# Edits to a minibinder against an OmpA-like domain

An aspartate sits beside a largely hydrophobic patch on the target, an OmpA-like domain-containing protein from a Flavobacteriales bacterium.

Target sequence: MKVEQRNGKVYVSLEAELLFPSGSAIVDEKGRELLAQLGMVIAEQQDLEIIIEGHTDSDKLVSPNFPHNNWELSVLRATSVLEIIRDVPGVNPSILTASGRGEFHPVDESDKSRNRRIEVILAPKLDALFDLLED

Starting 69-residue minibinder: MSAEELQRVLREIYEEYESQGNPEGAMRAMKRAIRRAREEGGEDEDTDELFFRAYAFVLLQMVKFVLNQ

Backbone model:
């Protein structure tokens, strides 16, 4: 897990094995606890947009049943994470976006486990920040 | 007030409140400092970018605290 600031946004990068059993889009109990803690931070802010990006490695997924490929797996995993965060009391569902990027944005071409990840992006909304300021 | 001066002030606020075990108080105090700095600097494009980054810094510290990073 890595937490960093880039371009005015906070990036929480979570390797897939931290959240999902191998090949699954179902979040395990350890993953639920971590995402609930993140959801509590999100619930306390009223000035964020949240983008959840799913990413896979380059190993081809071949399945006769949904998810059929890495695009679909990446979206499904992002959606599963969104549902956990959405269910934390106080999280406004209208600020959440789930997105899948497939295998095409690797962070380390030599380390597949780093590429199999979810990125949770916390993006401050400038308008909401300015609504809290006094004249 | 410069970007570097604001970042220094925010870091000092965070460290003081963290040493007292009060991260929620730190968040509120840093948001107030950002608001005051904006009121003094007015509204322009360079100032807005400064406050955008300052707020992201606050958020980063809160996420790191909650996730034990």

That aspartate, Asp47, meets binder helix 3, which also covers the target's strand residues Val3, Val10 and Leu122. Binder helix 2 reaches the target's C-terminal helix. All structures and outcomes here are computed, so each verdict rests on a prediction rather than an assay. Each variant is made from and compared with the incumbent, the best design so far.

## 1. Tyr55 to Arg

This helix 3 edit is predicted to be harmful. Tyrosine hydrogen-bonds to target Gln45 and Asp47 and lies against Asp47, Pro124 and Leu129. Arginine bonds to the backbone of target Gln46 and Asp47 and packs only against Pro124, suggesting a looser fit.

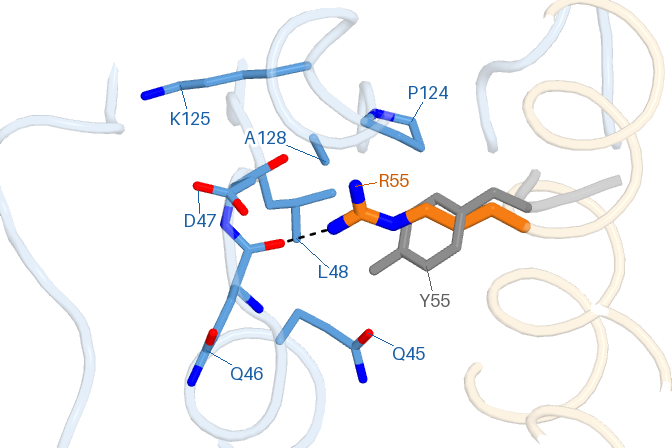
Tyr55 to Arg, with the old side chain gray, the new one orange, and target residues including Gln45, Asp47 and Pro124 blue. Here and below, any dashes link polar atoms that lie close in one sampled model; the text goes by what most predictions agree on, which may be fewer bonds.

## 2. Lys31 to Ala

Predicted affinity decreases with this helix 2 edit. Alanine cannot make lysine's hydrogen bond to target Gln45, which may matter, although the variant has no reliable placement.

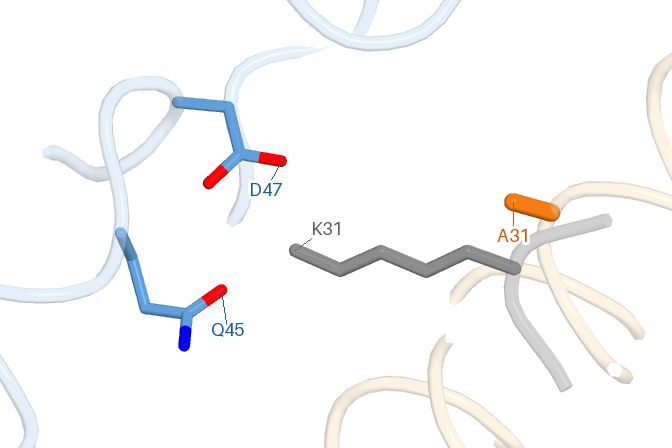
Lys31 to Ala near target Gln45 and Asp47, with the variant overlaid on the earlier pose.

## 3. Glu24 to Arg

Reversing this helix 2 charge is predicted to be neutral. Glutamate lies near the like-charged target Glu44, whereas arginine forms a salt bridge with it. The pairing brings no evident benefit, so Glu24 stays.

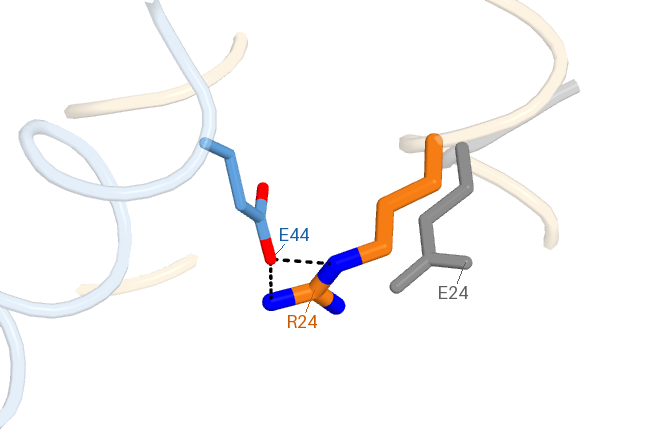
Glu24 to Arg beside target Glu44.

## 4. Tyr55 to Arg, Leu60 to Ala, Lys64 to Glu

These helix 3 edits give a poorer predicted binder. Besides replacing the tyrosine, they remove a leucine lying on target Val3, Glu4 and Val10 and a lysine touching Val3. Lost packing is plausible, but the new pose is uncertain and the blame cannot be divided.

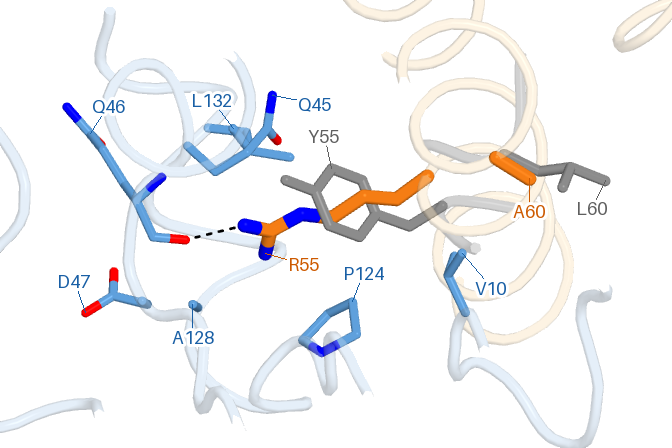
Tyr55 to Arg and Leu60 to Ala, with target Val10, Asp47 and Pro124.

## 5. Phe52 to Leu

Leucine at this helix 3 position is predicted to be helpful and is carried forward. Both side chains touch target Pro124 and Leu126, but the smaller one may let its neighbours settle closer. Binder Phe51 now reaches target Leu126, and binder Lys31 gains a salt bridge to Asp47 and contact with Leu129.

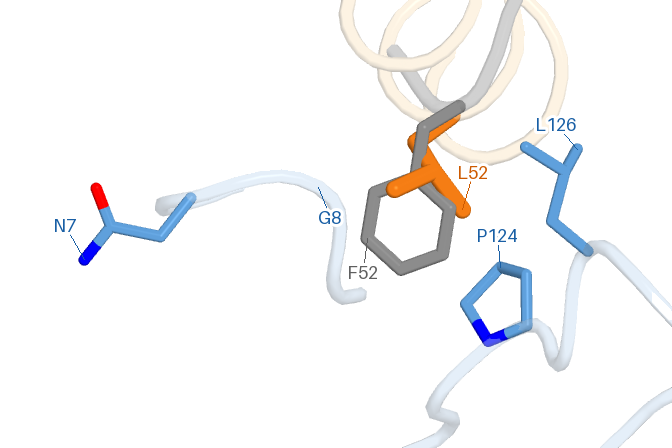
Phe52 to Leu beside target Pro124 and Leu126.

## 6. Lys31 to Val, Ala56 to Leu, Leu59 to Lys

Together, these edits are predicted to destabilize the complex greatly. Valine lacks Lys31's polar tip, leucine adds bulk where Ala56 meets target Gln5, Gly8 and Lys9, and lysine brings charge where Leu59 covers target Val10, Leu48 and Leu122. Any could contribute, and no dependable pose emerges.

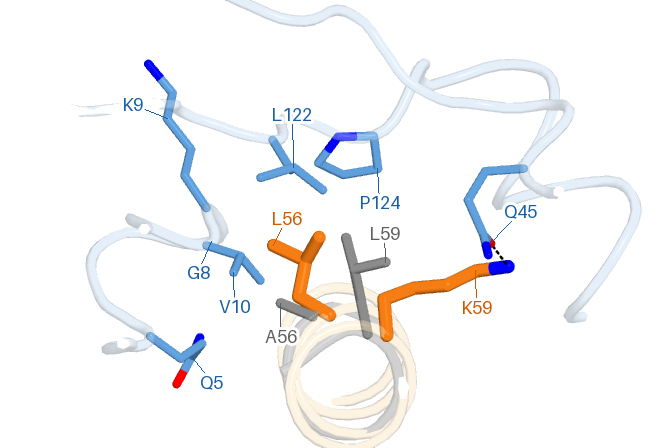
Ala56 to Leu and Leu59 to Lys, with target Gln5, Gly8, Val10 and Leu122.

## 7. Lys31 to Phe

This variant is less likely to bind, by the model. The ring touches target Gln45 but gives up lysine's hydrogen bond there, along with the Asp47 and Leu129 contacts. Binder Asp48 and Phe51 also leave target Leu126, and binder Arg53 loses its backbone bond to Gln5, suggesting a wider shift.

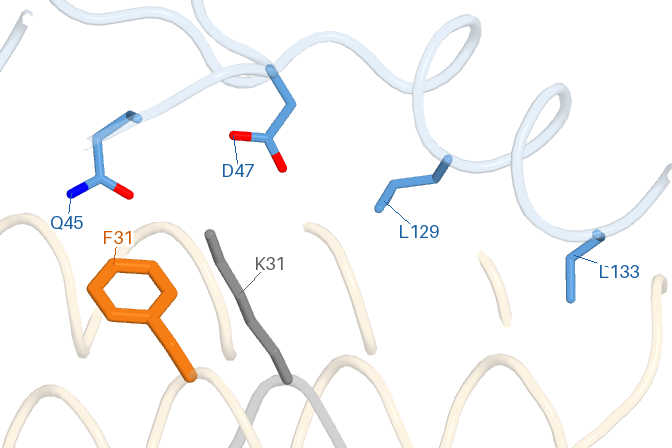
Lys31 to Phe among target Gln45, Asp47, Leu129 and Leu133.

## 8. Arg38 to Tyr

This helix 2 edit is predicted to be harmless, but is not kept. Tyrosine retains arginine's contact with target Phe130 and adds Leu133. Losses elsewhere may offset this: binder Lys31 leaves Asp47 and Leu129, and binder Phe51 leaves Leu126.

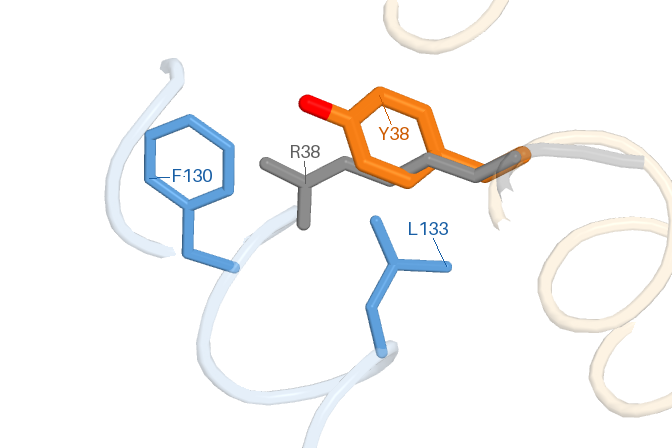
Arg38 to Tyr near target Phe130 and Leu133, with the old binder overlaid on the new pose.

## 9. Glu12 to Arg

Predicted affinity is essentially unchanged by this helix 1 edit, and the incumbent stands. Neither side chain consistently reaches the target. Binder Tyr55 gains target Leu129, while the Lys31 and Phe51 contacts lost in variant 8 vanish again, so they appear dispensable.

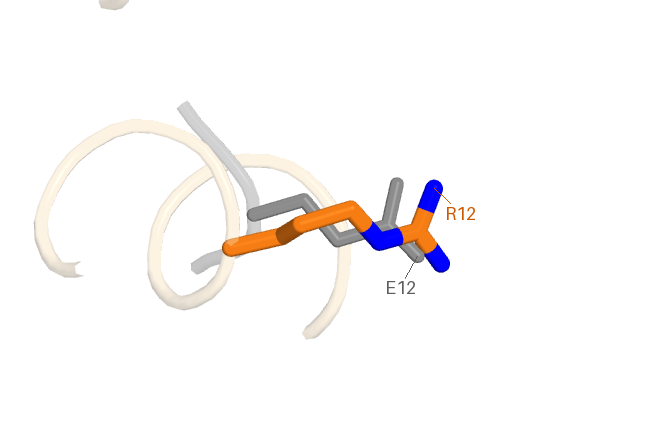
Glu12 to Arg, with no target residue near enough to draw.

## 10. Val63 to Pro

Proline here is predicted to be very harmful. Valine rests against target Val3 and Leu38, whereas the variant cannot be placed with confidence. Lacking a backbone amide hydrogen, proline probably distorts helix 3.

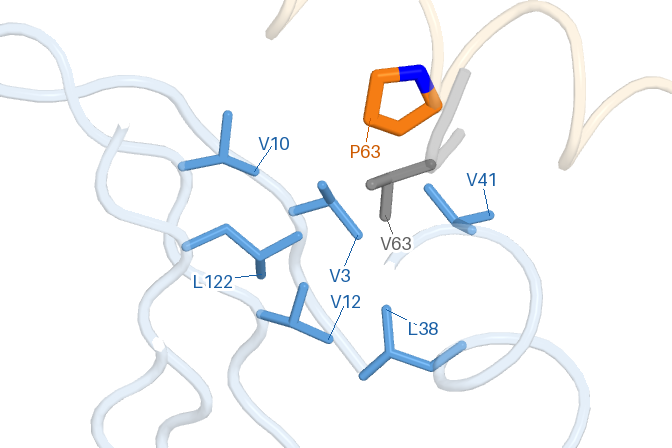
Val63 to Pro overlaid on the earlier pose, near target Val3, Leu38 and Val41.

## 11. Arg53 to Glu

Predicted affinity increases with this helix 3 edit, which joins Leu52 in the incumbent. Glutamate keeps the backbone hydrogen bond to target Gln5, adds bonds to Gln5 and the Gly8 backbone, and nestles against Asn7 and Gly8. A hydrogen-bond acceptor seems to suit this loop. Elsewhere, binder Tyr55 gains target Leu129 as Lys31 releases it and Asp47.

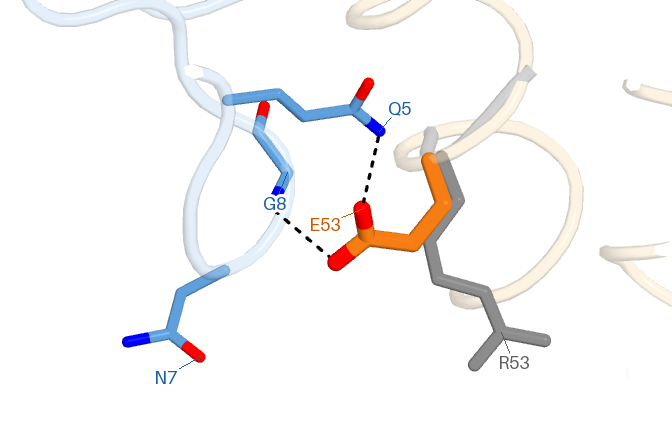
Arg53 to Glu beside target Gln5, Asn7 and Gly8.

## 12. Asp48 to Leu

The result of this edit is a poorer predicted binder. Leucine keeps aspartate's contact with target Leu126 and adds Phe130, while binder Lys31 and Ile34 gain packing too. These contacts do not explain the decline; aspartate may better suit the beginning of helix 3.

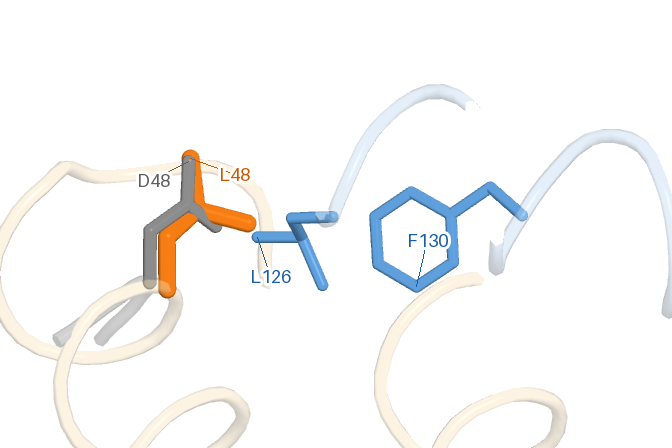
Asp48 to Leu beside target Leu126 and Phe130.

## 13. Val63 to Trp

Predicted affinity decreases sharply with tryptophan. No trustworthy pose remains, perhaps because the indole cannot fit valine's place against target Val3 and Leu38. With the proline result, this suggests a need for both modest size and a regular helix.

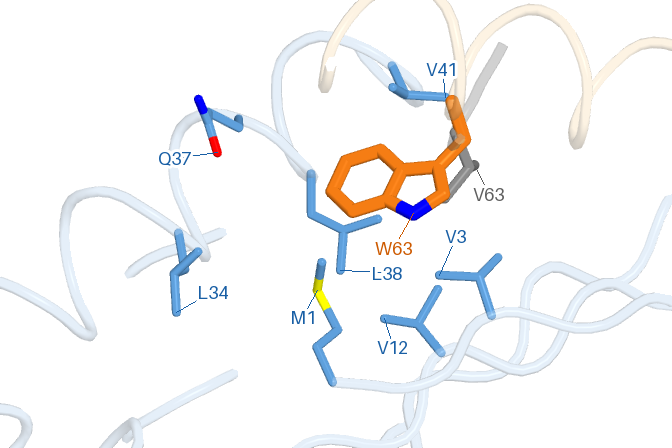
Val63 to Trp among target Val3, Val12, Leu34 and Leu38.

## 14. Arg35 to His

By the model, this helix 2 variant is about as likely to bind as the incumbent. Arginine only grazes target Asp135, and histidine leans on Leu133 instead. The trade appears even, and Arg35 remains.

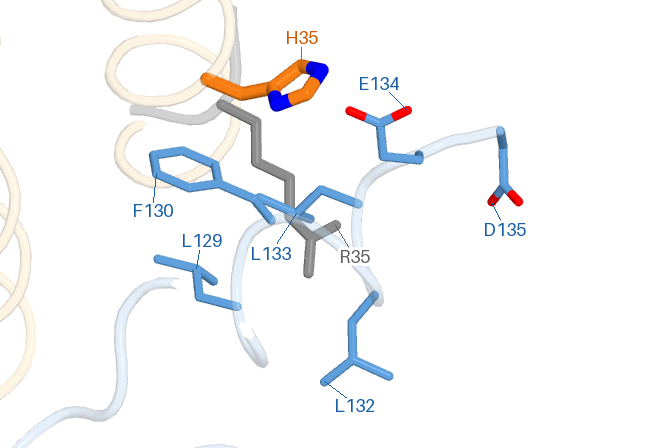
Arg35 to His near target Leu133 and Asp135.

## 15. Arg38 to Phe, Tyr55 to Gln, Met62 to Val

This combination is predicted to destabilize the complex. Position 38 shifts from target Phe130 to Leu133, while position 62, in helix 3, still touches Val41. Glutamine meets target Pro124 and Ala128 without tyrosine's bonds to Gln45 and Asp47. Binder Leu52, Leu59 and Val63 also lose packing, and no single edit can be blamed.

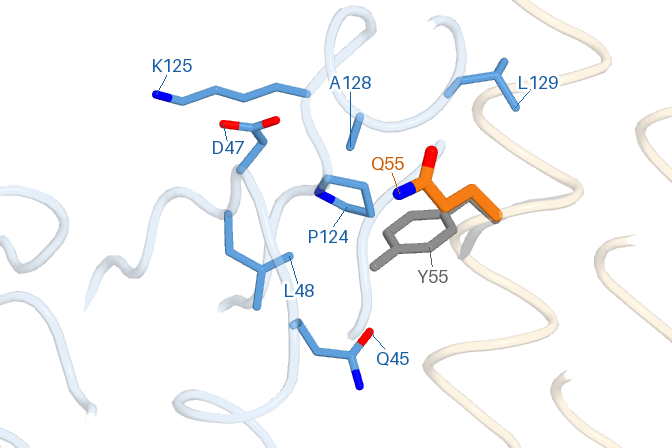
Tyr55 to Gln with target Gln45, Asp47, Pro124 and Ala128.

## 16. Ala37 to Ile, Tyr55 to Arg, Phe65 to Glu

These edits give a far better predicted binder, and all three enter the incumbent. Arg55 preserves tyrosine's hydrogen bond to target Gln45 and its packing against Pro124 and Leu129, and forms a salt bridge with Asp47. Binder Lys31 gains target Leu132 and Leu133, binder Glu53 bonds to the Asn7 backbone, and binder Met62 leaves Val41.

Positions 37 (helix 2) and 65 (helix 3) have no lasting target contact before or after. Since arginine alone is predicted to be harmful in variant 1, these edits or the earlier Leu52 and Glu53 may help position it, but none of the three can be credited separately.

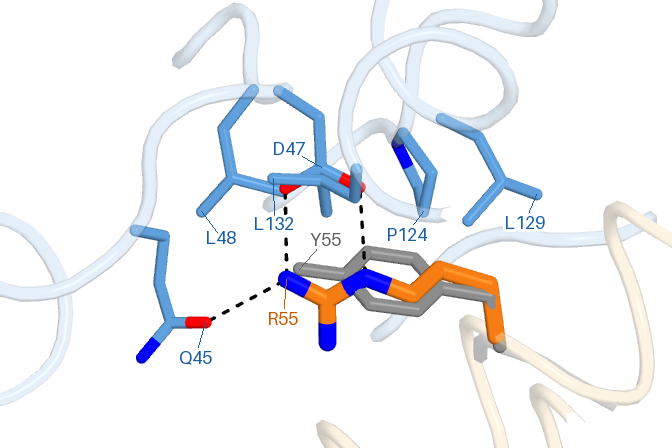
Tyr55 to Arg among target Gln45, Asp47, Pro124 and Leu129.

## 17. Glu39 to Arg

This helix 2 edit is predicted to be very harmful. Neither side chain steadily touches the target, so the effect is presumably indirect. Binder Lys31 and Ile34 lose their hold around target Leu133, binder Leu52 gains Lys125, and Arg55 bonds to the backbone of target Gln46 and Asp47, as in variant 1. Added positive charge near binder Arg35 and Arg38 may displace the helix.

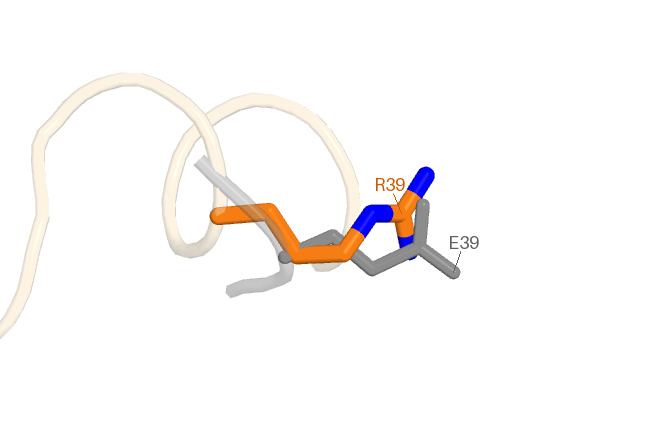
Glu39 to Arg, with the old binder overlaid on the new pose and no target residue near enough to draw.

## What the target wants from a binder

The best design overall is variant 16, a far better predicted binder than the start, carrying Ile37, Leu52, Glu53, Arg55 and Glu65.

Final sequence: MSAEELQRVLREIYEEYESQGNPEGAMRAMKRAIRRIREEGGEDEDTDELFLEARAFVLLQMVKEVLNQ

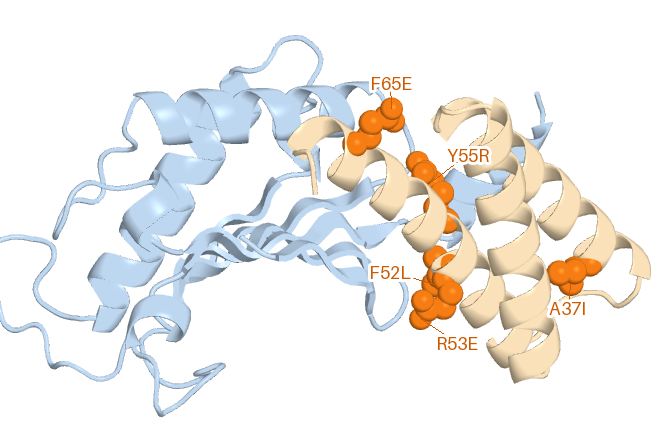
The final complex, with the target pale blue, the binder pale orange and side chains that differ from the start as orange spheres.

The predictions favor a hydrophobic face on binder helix 3: Leu52 against target Pro124 and Leu126, a small Ala56 by Gly8, Leu59 and Leu60 over Val10, and a compact Val63 against Val3 and Leu38. The evidence for positions 56, 59 and 60 comes only from combined edits.

They also favor polar partners along that face: Glu53 for the target's Gln5 to Gly8 segment, and a residue at 55 that both packs and bonds to Gln45 and Asp47. Tyrosine does this, as does arginine in the final background. On helix 2, which covers target Leu129 to Leu133, lysine is preferred at 31 and glutamate at 39.

The predictions argue against proline or great bulk at 63, leucine at 48 and arginine at 39. Extra contacts alone, as at 24 and 48, need not raise predicted affinity.